# Designing a nanobody against a Pleosporales ABM domain protein

The target is an ABM domain-containing protein from Pleosporales.

Target sequence: MTYTGPSISLHVHITIDPSNVEKFLEALKPGYEGVIAEPENTYFEVFHNPENPGEFKFVENWNGTKEWFMNVQMKKPYYEPYLAITEPMFIKERTFEIWGRMPGKEWVSVKETN

Starting nanobody, numbered sequentially along the chain: QVQLQESGGGLVQAGGSLRLSCAASGSIDSTSIMGWYRQAPGKEREFVATIAYDGFANYADSVKGRFTISRDNAKNTVYLQMNSLKPEDTAVYYCAVQLRVPGNPFLRTTYWGQGTQVTVSS

In silico complex, binder last:
Amino acid sequence: MTYTGPSISLHVHITIDPSNVEKFLEALKPGYEGVIAEPENTYFEVFHNPENPGEFKFVENWNGTKEWFMNVQMKKPYYEPYLAITEPMFIKERTFEIWGRMPGKEWVSVKETN
Amino acid sequence: QVQLQESGGGLVQAGGSLRLSCAASGSIDSTSIMGWYRQAPGKEREFVATIAYDGFANYADSVKGRFTISRDNAKNTVYLQMNSLKPEDTAVYYCAVQLRVPGNPFLRTTYWGQGTQVTVSS
């Protein structure tokens, strides 16, 4: 079944002290599992900056509008343990951007990796 | 609304110590994060330290081992013990409290104090 409604990409930047990386990823895991179980989530990847340990980027694609994401998805209660543990670790304010994904498949290429 | 009152700033010789205090009035709950930031002339405001309600603390690299943050939840007060002060620590120090926006756990409102001057002479 092909989804043809609005689709967005969420880009999150987080900066923590490098000494907390292991604890951060541990706390992230249950939230990550909750997110990837959502039928509207189509992509979730966590990136790190090799040159600045403790700097992370999340890229998340969602089948929905920005308004739906902000008013429905962001309010899911399973985020709470992640937020409670990780937000005190931030040494810079977390930022995020929401971008519209281009419609259709013309400007996306995904290849299976080993 | 939260109002913040800093105290404890002043002039101190290099190598000396100061203890900053910040009392918060208003409603503060267990999700709050209290902290200290500083701004030197001509520079952007920078993170110094934060502390969660349960006492988990983070520090900027430039102050690790010299500064200690603590909080007294019964008094809604956060402290910054500053030891081994250097001229580079000279700045206006701001207290901050981050409270969650009701109904949205990803959003926070930051309340700022007026700031207290710390001057470290060589």
């Amino acid at each position: 079944m092909t989804y043809t409604g609005p689709s967005i990409s969420l880009h999150v930047h987080i900066t923590i002290d490098p000494s907390n990386v292991e604890k951060f990823l541990e706390a992230l895991k249950p939230g990550y599992e909750g997110v990837i179980a959502e039928p509207e989530n189509t992509y979730f990847e966590v990136f790190h900056n090799p040159e600045n340990p403790g700097e992370f980027k999340f890229v998340e694609n969602w089948n929905g509008t920005k308004e739906w994401f902000m008013n429905v998805q962001m309010k899911k209660p399973y985020y709470e343990p992640y937020l409670a543990i990780t937000e005190p670790m931030f040494i810079k304010e977390r930022t995020f951007e929401i971008w519209g994904r281009m419609p259709g498949k013309e400007w996306v290429s995904v290849k299976e990796t080993n | 609304q939260v109002q913040l009152q800093e105290s404890g700033g002043g002039l101190v010789q290099a190598g000396g110590s100061l203890r900053l205090s910040c009392a918060a009035s208003g409603s503060i709950d267990s999700t709050s994060i209290m902290g200290w930031y500083r701004q030197a002339p001509g520079k952007e405001r920078e993170f110094v330290a934060t502390i969660a309600y349960d006492g988990f603390a983070n520090y900027a690299d430039s102050v690790k081992g010299r500064f200690t943050i603590s909080r007294d939840n019964a008094k809604n007060t956060v402290y910054l013990q500053m030891n081994s002060l250097k001229p580079e620590d000279t700045a206006v120090y701001y207290c901050a409290v981050q409270l969650r926006v009701p109904g949205n756990p990803f959003l926070r409102t930051t309340y700022w104090g007026q700031g207290t001057q710390v001057t470290v002479s060589s």

All structures and binding outcomes here are computed predictions, with no experiment behind them.

## Hydrophobic contacts in the CDRs

When F106L is applied, predicted binding weakens sharply against the starting nanobody, which is our template. Phe106 in CDR3 rests against the target's Met74, Tyr79 and Leu83, and its backbone hydrogen bonds to target Arg94. With leucine there, the binder cannot be placed reliably. This patch seems to need more than hydrophobicity, probably the broad face of an aromatic ring.

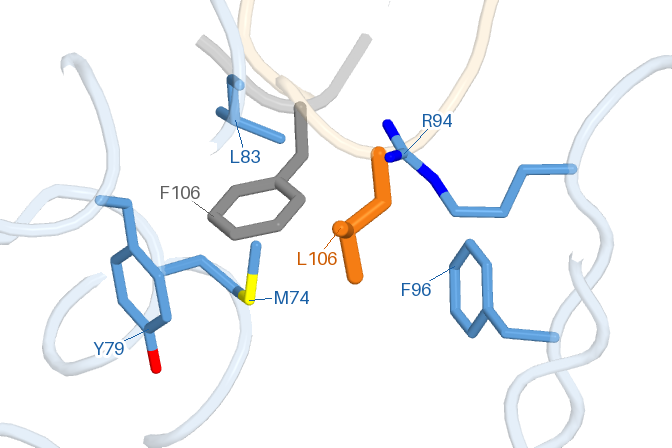
F106L, with the old side chain in gray, the new one in orange, and target Met74, Tyr79, Leu83, Arg94 and Phe96 in blue. The close-ups each come from a single predicted structure, whose polar contacts are dashed; some don't hold up in repeat predictions, and the text doesn't count them.

If I33Y goes ahead, the template is expected to remain the better binder by far. Ile33 in CDR1 lies against Glu87 and Pro88 on a helical stretch of the target, while the tyrosine design has no dependable binding mode. A long, rigid ring may not fit where the compact isoleucine does.

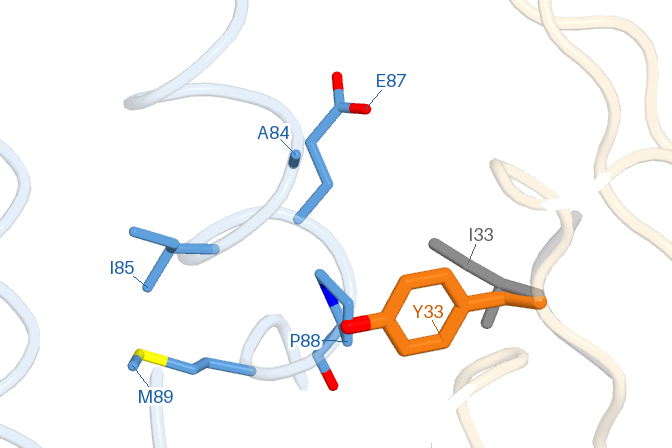
I33Y laid onto the template's pose, near target Ala84, Glu87, Pro88 and Met89.

The F56W design is predicted to bind about as well as the template. Either ring at this CDR2 position leans on target Met89. Elsewhere, binder Lys64 adds a hydrogen bond to target Ser19 and binder Arg108 settles against target Glu87, with no net benefit. The template keeps Phe56.

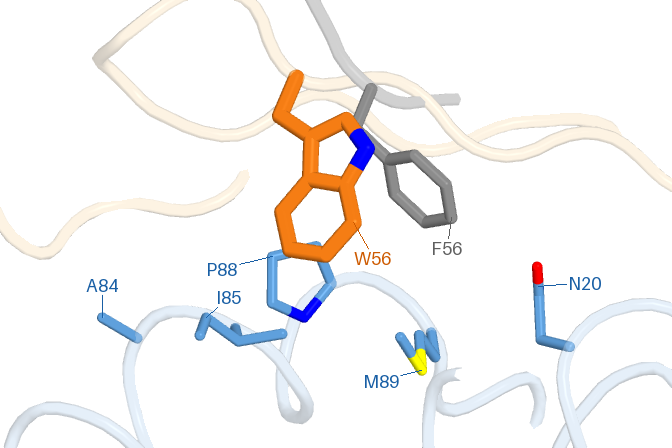
F56W beside target Asn20, Pro88 and Met89.

Should the binder carry F106W, its predicted affinity rises. Tryptophan keeps the phenylalanine's contacts, extends to target Tyr82 and Arg94, and hydrogen bonds to the backbone of target Met74. The larger surface and the indole NH, a donor that phenylalanine lacks, are the likely reasons for the gain. Meanwhile, binder Asn58 picks up target Ile91, binder Ile33 loses target Glu87, and binder Thr50 loses its hydrogen bond to the backbone of target Pro88. This design becomes the template.

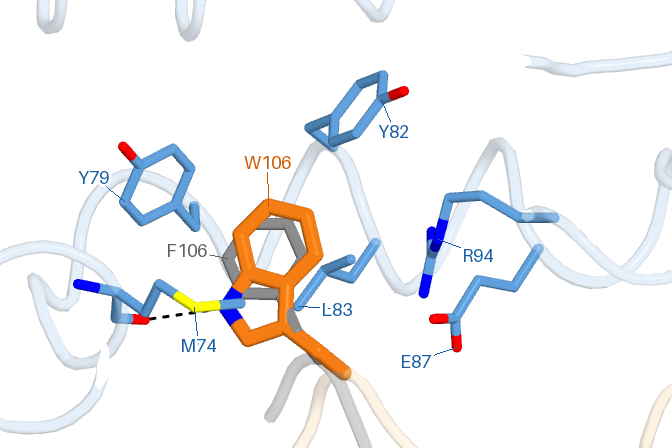
F106W among target Met74, Tyr79, Tyr82, Leu83 and Arg94.

## CDR3 positions and the surface around target Pro88

Under T109K, modelled binding is essentially unaffected. Neither threonine nor lysine makes a lasting contact with the target from this CDR3 position, so the added charge apparently has no partner. Thr109 stays.

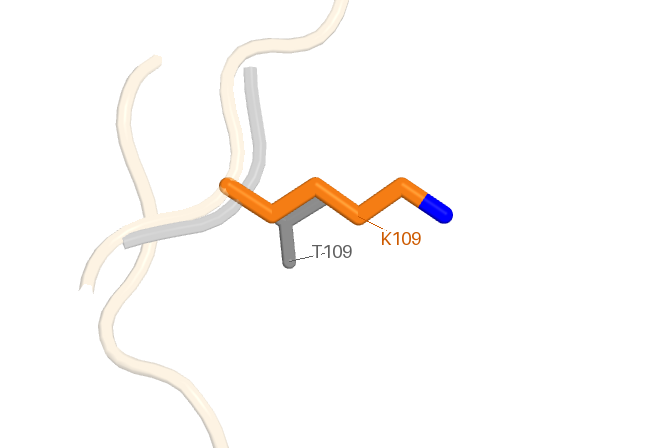
T109K, with no target residue close enough to be drawn.

Comparing I33N with the template, the predicted advantage goes heavily to the template. There, Ile33 still sits against target Pro88, whereas the asparagine design finds no convincing placement. Asparagine is close to isoleucine in size, which suggests that the trouble is a polar amide facing the nonpolar proline ring.

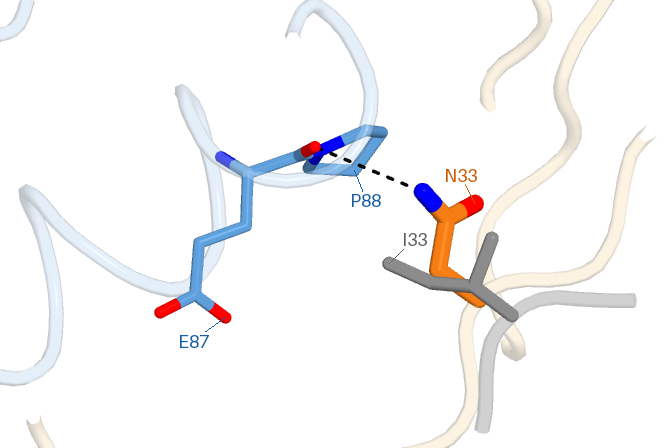
I33N next to target Glu87 and Pro88.

When G103R is applied, predicted binding stays about the same. Gly103 in CDR3 only grazes target Lys75, and arginine does no more. The contact is probably too marginal for either the bulk or the like charge to matter, and the substitution is not kept.

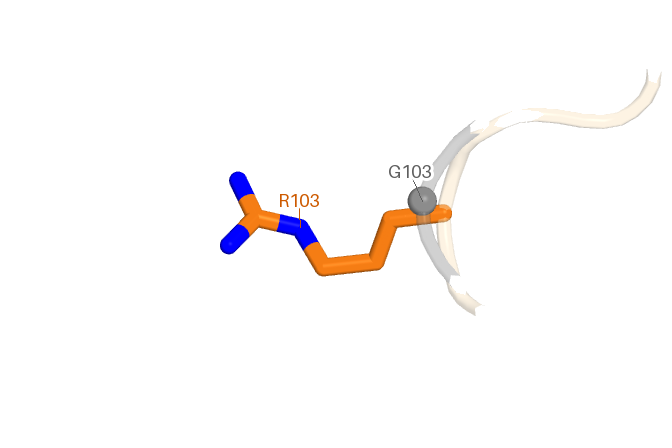
G103R, with no target residue near enough to appear.

If F56S goes ahead, the template is predicted to be outperformed. Binder Phe56 lies against target Asn20, Pro88 and Met89 in the template, and serine gives up those contacts. Other binder residues gain, however: Ile33 recovers target Glu87, Thr50 again hydrogen bonds to the backbone of target Pro88, and Asn58 hydrogen bonds to target Asn20.

One reading is that a bulky ring at 56 contributes little, which fits the neutral F56W result, and that removing it lets the neighbors seat better once Trp106 is present. A residue can touch the target without earning its place. The template now carries F56S and F106W.

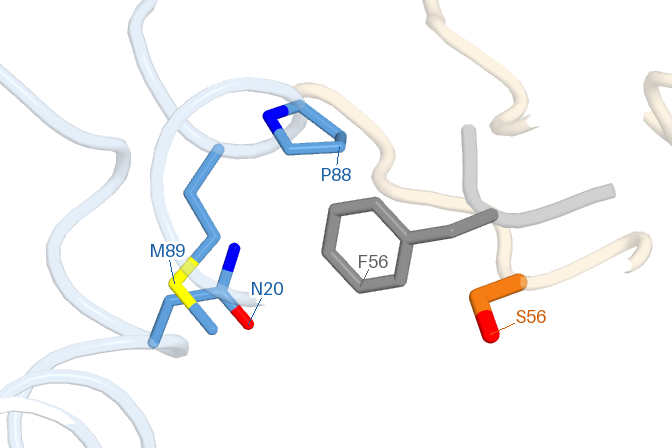
F56S with target Asn20, Pro88 and Met89.

## CDR3 around target Glu80 and Leu83

The R100H design is predicted to be a far worse binder than the template. Arg100 in CDR3 forms a salt bridge with Glu80 on a target helix, and with histidine no trustworthy complex emerges. Histidine is shorter and mostly uncharged at neutral pH, so it probably cannot replace that ion pair.

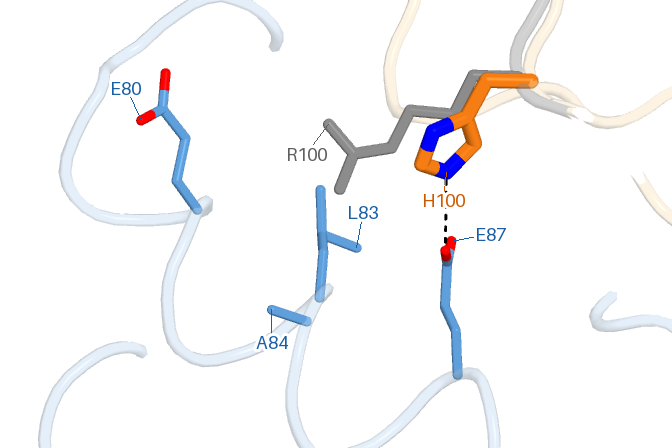
R100H facing target Glu80, Leu83, Ala84 and Glu87.

Should the binder carry R100L, its expected affinity falls steeply. Leucine cannot make the salt bridge to target Glu80, and the binder's position becomes uncertain. Target Leu83 and Ala84 are nearby, but any hydrophobic contact they offer seems a poor trade for the charge.

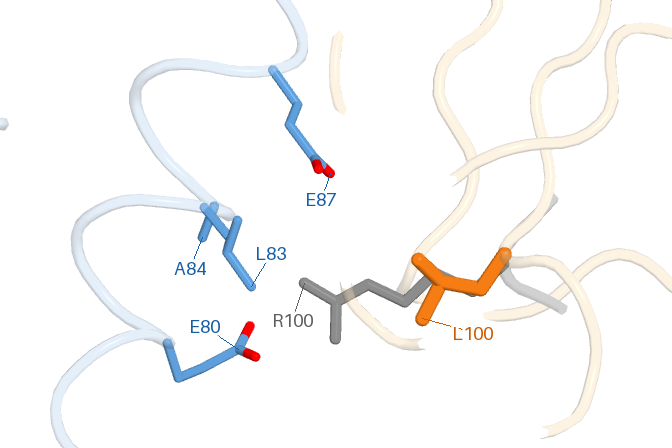
R100L laid onto the template's pose, with target Glu80, Leu83, Ala84 and Glu87.

Under W106F, which restores the original residue, computed binding is much worse. Phenylalanine still meets target Met74, Tyr79, Leu83 and Arg94, and keeps its backbone hydrogen bond to Arg94. It loses the hydrogen bond to the target's Met74 backbone and the contacts with target Tyr82 and Phe96.

A new salt bridge from binder Arg100 to target Glu87 and a contact from binder Leu107 to target Phe96 do not compensate. The loss is larger than the earlier gain from F106W, which may mean that the binder relies more on tryptophan now that Phe56 is gone.

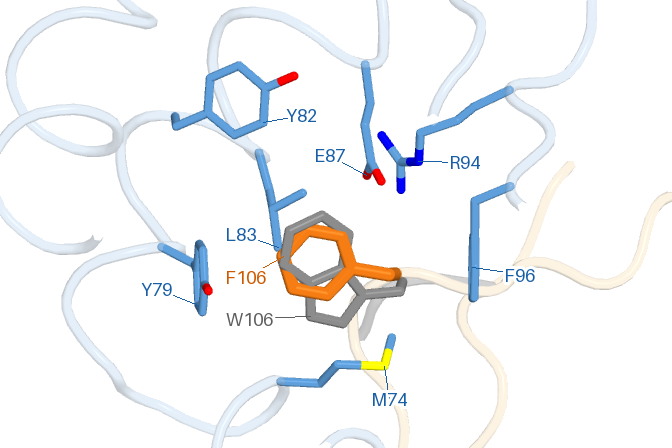
W106F among target Met74, Tyr79, Tyr82, Leu83, Arg94 and Phe96.

## CDR1 and CDR2 along target Glu87 to Met89

N58H against the template is a predicted tie. Asn58 in CDR2 hydrogen bonds to the target's Asn20 and Pro88 backbone, and touches its Met89. Histidine drops the hydrogen bonds and lies against target Pro88 and Met89. Ring contact may offset the lost polar interactions, but with nothing gained, Asn58 stays.

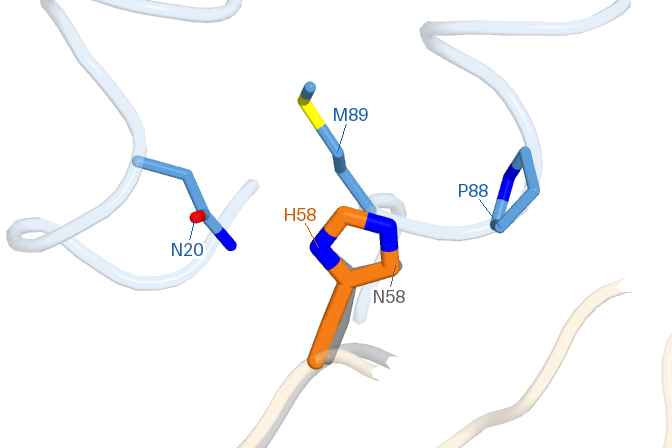
N58H beside target Asn20, Pro88 and Met89.

When I33D is applied, binding is expected to weaken greatly. Isoleucine's contacts with target Glu87 and Pro88 give way to a complex with no well-defined arrangement. Aspartate would put a negative charge beside the glutamate and a polar group against the proline. Together with the tyrosine and asparagine results, this points to a site that needs both modest size and nonpolar character.

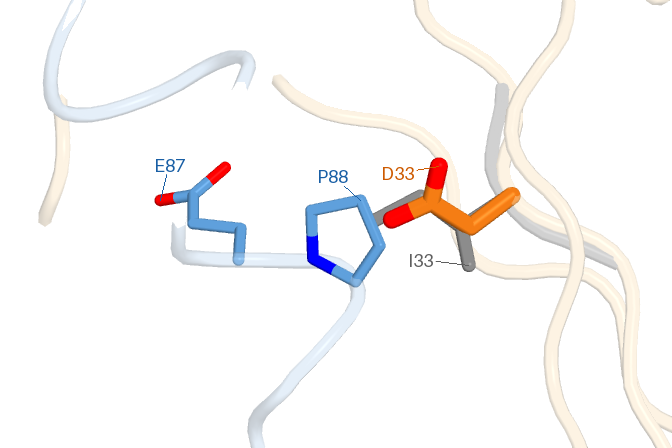
I33D laid onto the template's pose, next to target Glu87 and Pro88.

If T50M goes ahead, the template is predicted to be much the better binder. Thr50 in CDR2 hydrogen bonds to the backbone of target Pro88. Methionine still touches that proline but has no hydroxyl to make the bond, and an added contact between binder Arg108 and target Glu87 does not rescue it. The lost bond, the extra length or both could be responsible.

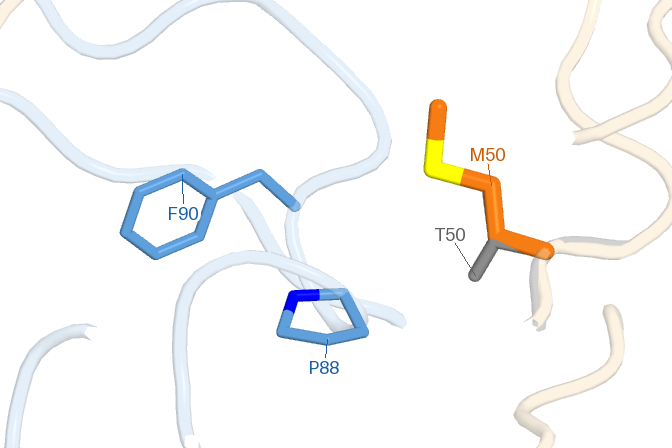
T50M with target Pro88 and Phe90.

## CDR3 across target Met74 to Leu83

The W106D design is modelled as a far worse binder than the template. Trp106 spans the target's helical Met74, Tyr79, Tyr82 and Leu83, along with its Arg94 in a loop and Phe96 in a strand. With aspartate, the nanobody has no credible docked position. A small carboxylate would cover little of this largely nonpolar patch and is probably costly to bury there.

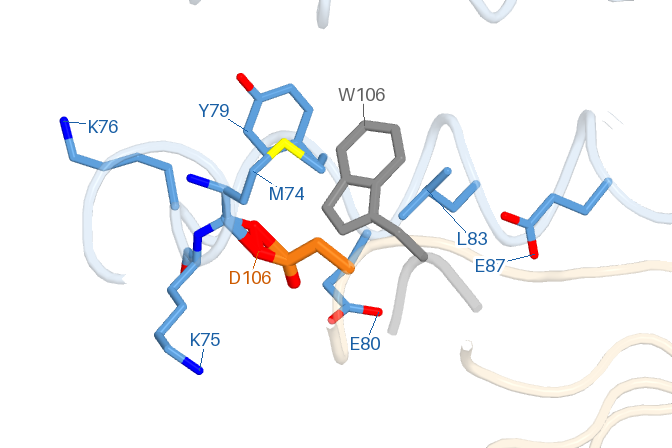
W106D near target Met74, Lys75, Tyr79, Glu80 and Leu83.

Should the binder carry R100S, its predicted affinity drops a long way. Serine has neither the reach nor the charge for arginine's salt bridge to target Glu80, and the binding mode is left unresolved. Histidine, leucine and serine differ widely yet fare alike, so the missing long, positive side chain is the simplest explanation.

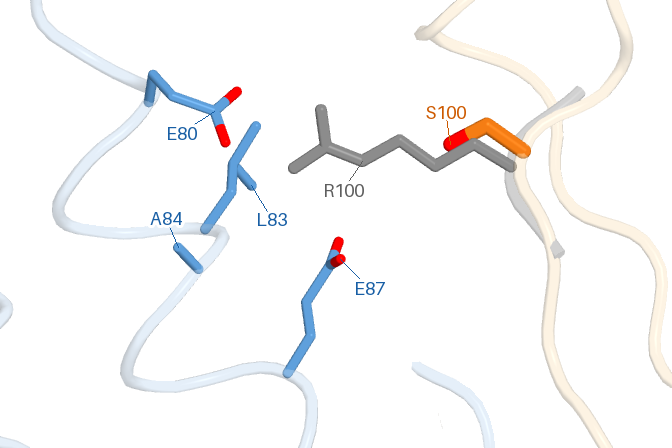
R100S laid onto the template's pose, facing target Glu80, Leu83, Ala84 and Glu87.

Under W106I, predicted binding is far worse. Isoleucine has no equivalent of the indole's broad contact surface or its hydrogen bond to target Met74, and the design cannot be positioned with any certainty. As with leucine earlier, a branched aliphatic group appears unable to stand in for a flat ring.

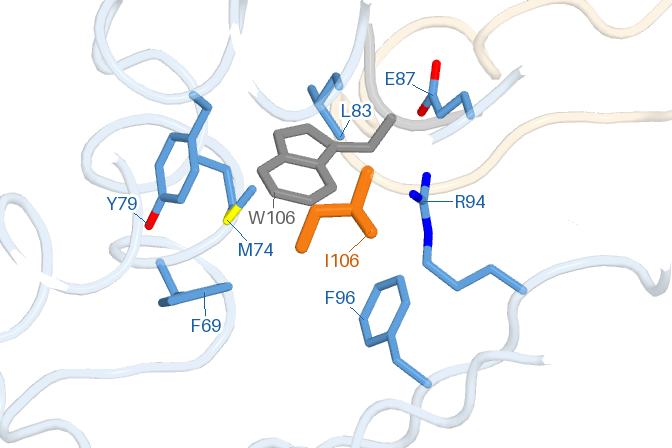
W106I among target Met74, Tyr79, Leu83, Arg94 and Phe96.

## Contacts near target Asn20 and Leu83

Between N58D and the template, the template has a large predicted advantage. Asn58 hydrogen bonds to the target's Asn20 and Pro88 backbone, while the aspartate design lacks a reliable fit. Aspartate has nearly the same shape, but it is charged and cannot donate a hydrogen bond to a backbone carbonyl. Since histidine loses the hydrogen bonds at no evident cost, the negative charge is the likelier culprit.

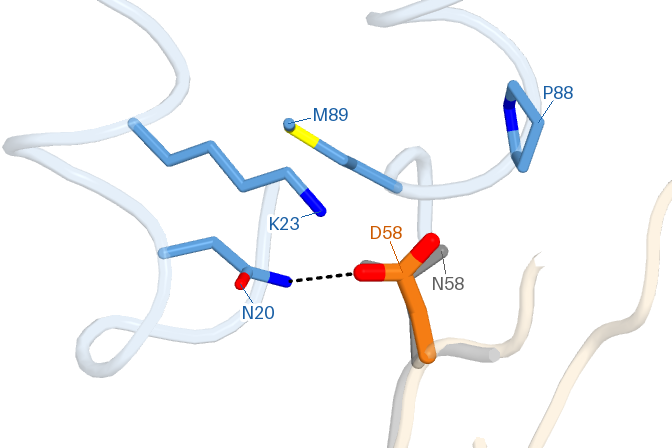
N58D with target Asn20, Lys23, Pro88 and Met89.

When P105I is applied, modelled binding weakens. Pro105 in CDR3 only brushes target Leu83 and Glu87. Isoleucine makes fuller contact with target Glu80 and Leu83, and binder Arg108 adds packing against target Glu87, so the contacts do not explain the loss. Proline may help hold the loop in shape next to Trp106, though that is a guess. The template keeps Pro105.

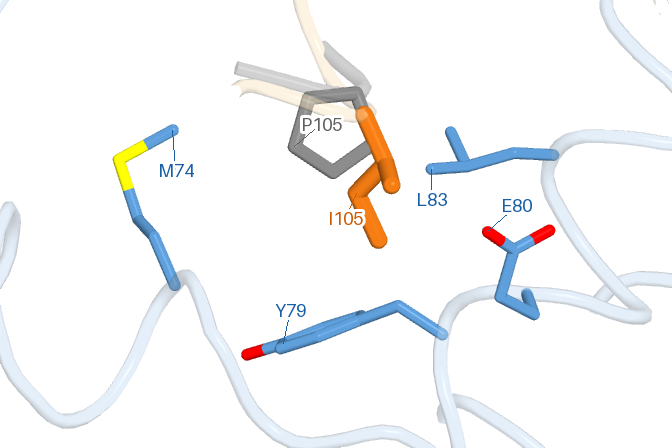
P105I near target Met74, Tyr79, Glu80 and Leu83.

## The interface as a whole

The best design carries F56S and F106W. It is predicted to bind far better than the starting nanobody, although confidence in its modelled interface is only moderate.

Final sequence: QVQLQESGGGLVQAGGSLRLSCAASGSIDSTSIMGWYRQAPGKEREFVATIAYDGSANYADSVKGRFTISRDNAKNTVYLQMNSLKPEDTAVYYCAVQLRVPGNPWLRTTYWGQGTQVTVSS

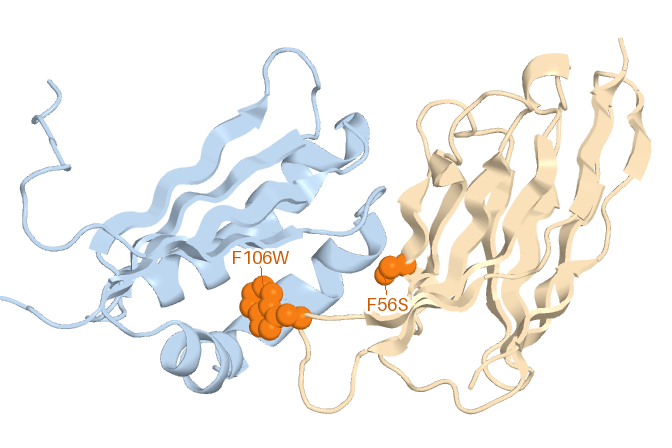
The final complex, with the target in pale blue, the binder in pale orange, and the F56S and F106W side chains as orange spheres.

Against this target, the predictions favor tryptophan at binder position 106, where it covers the patch around target Met74, Tyr79, Tyr82 and Leu83 and donates a hydrogen bond to the backbone. They also favor arginine at 100, paired with target Glu80. Around target Pro88, the preferred binder residues are a compact, nonpolar isoleucine at 33, a hydrogen-bonding threonine at 50, a small serine at 56, and asparagine or histidine at 58.

The final model also pairs binder Phe47 with target Ile91, binder Ala52 with target Pro88, binder Arg108 with target Glu87, and binder Lys64 with target Asp17 and Ser19. Binder Asp61 makes a backbone hydrogen bond to target Asp17 while bringing a like charge close to it. None of these positions is varied, so their importance is untested.

The predictions argue against aliphatic or acidic residues at binder position 106, loss of the arginine at 100, bulky or polar residues at 33, methionine at 50, negative charge at 58, and isoleucine in place of Pro105. Adding positive charge at 103 or 109, where the binder hardly meets the target, brings no predicted gain.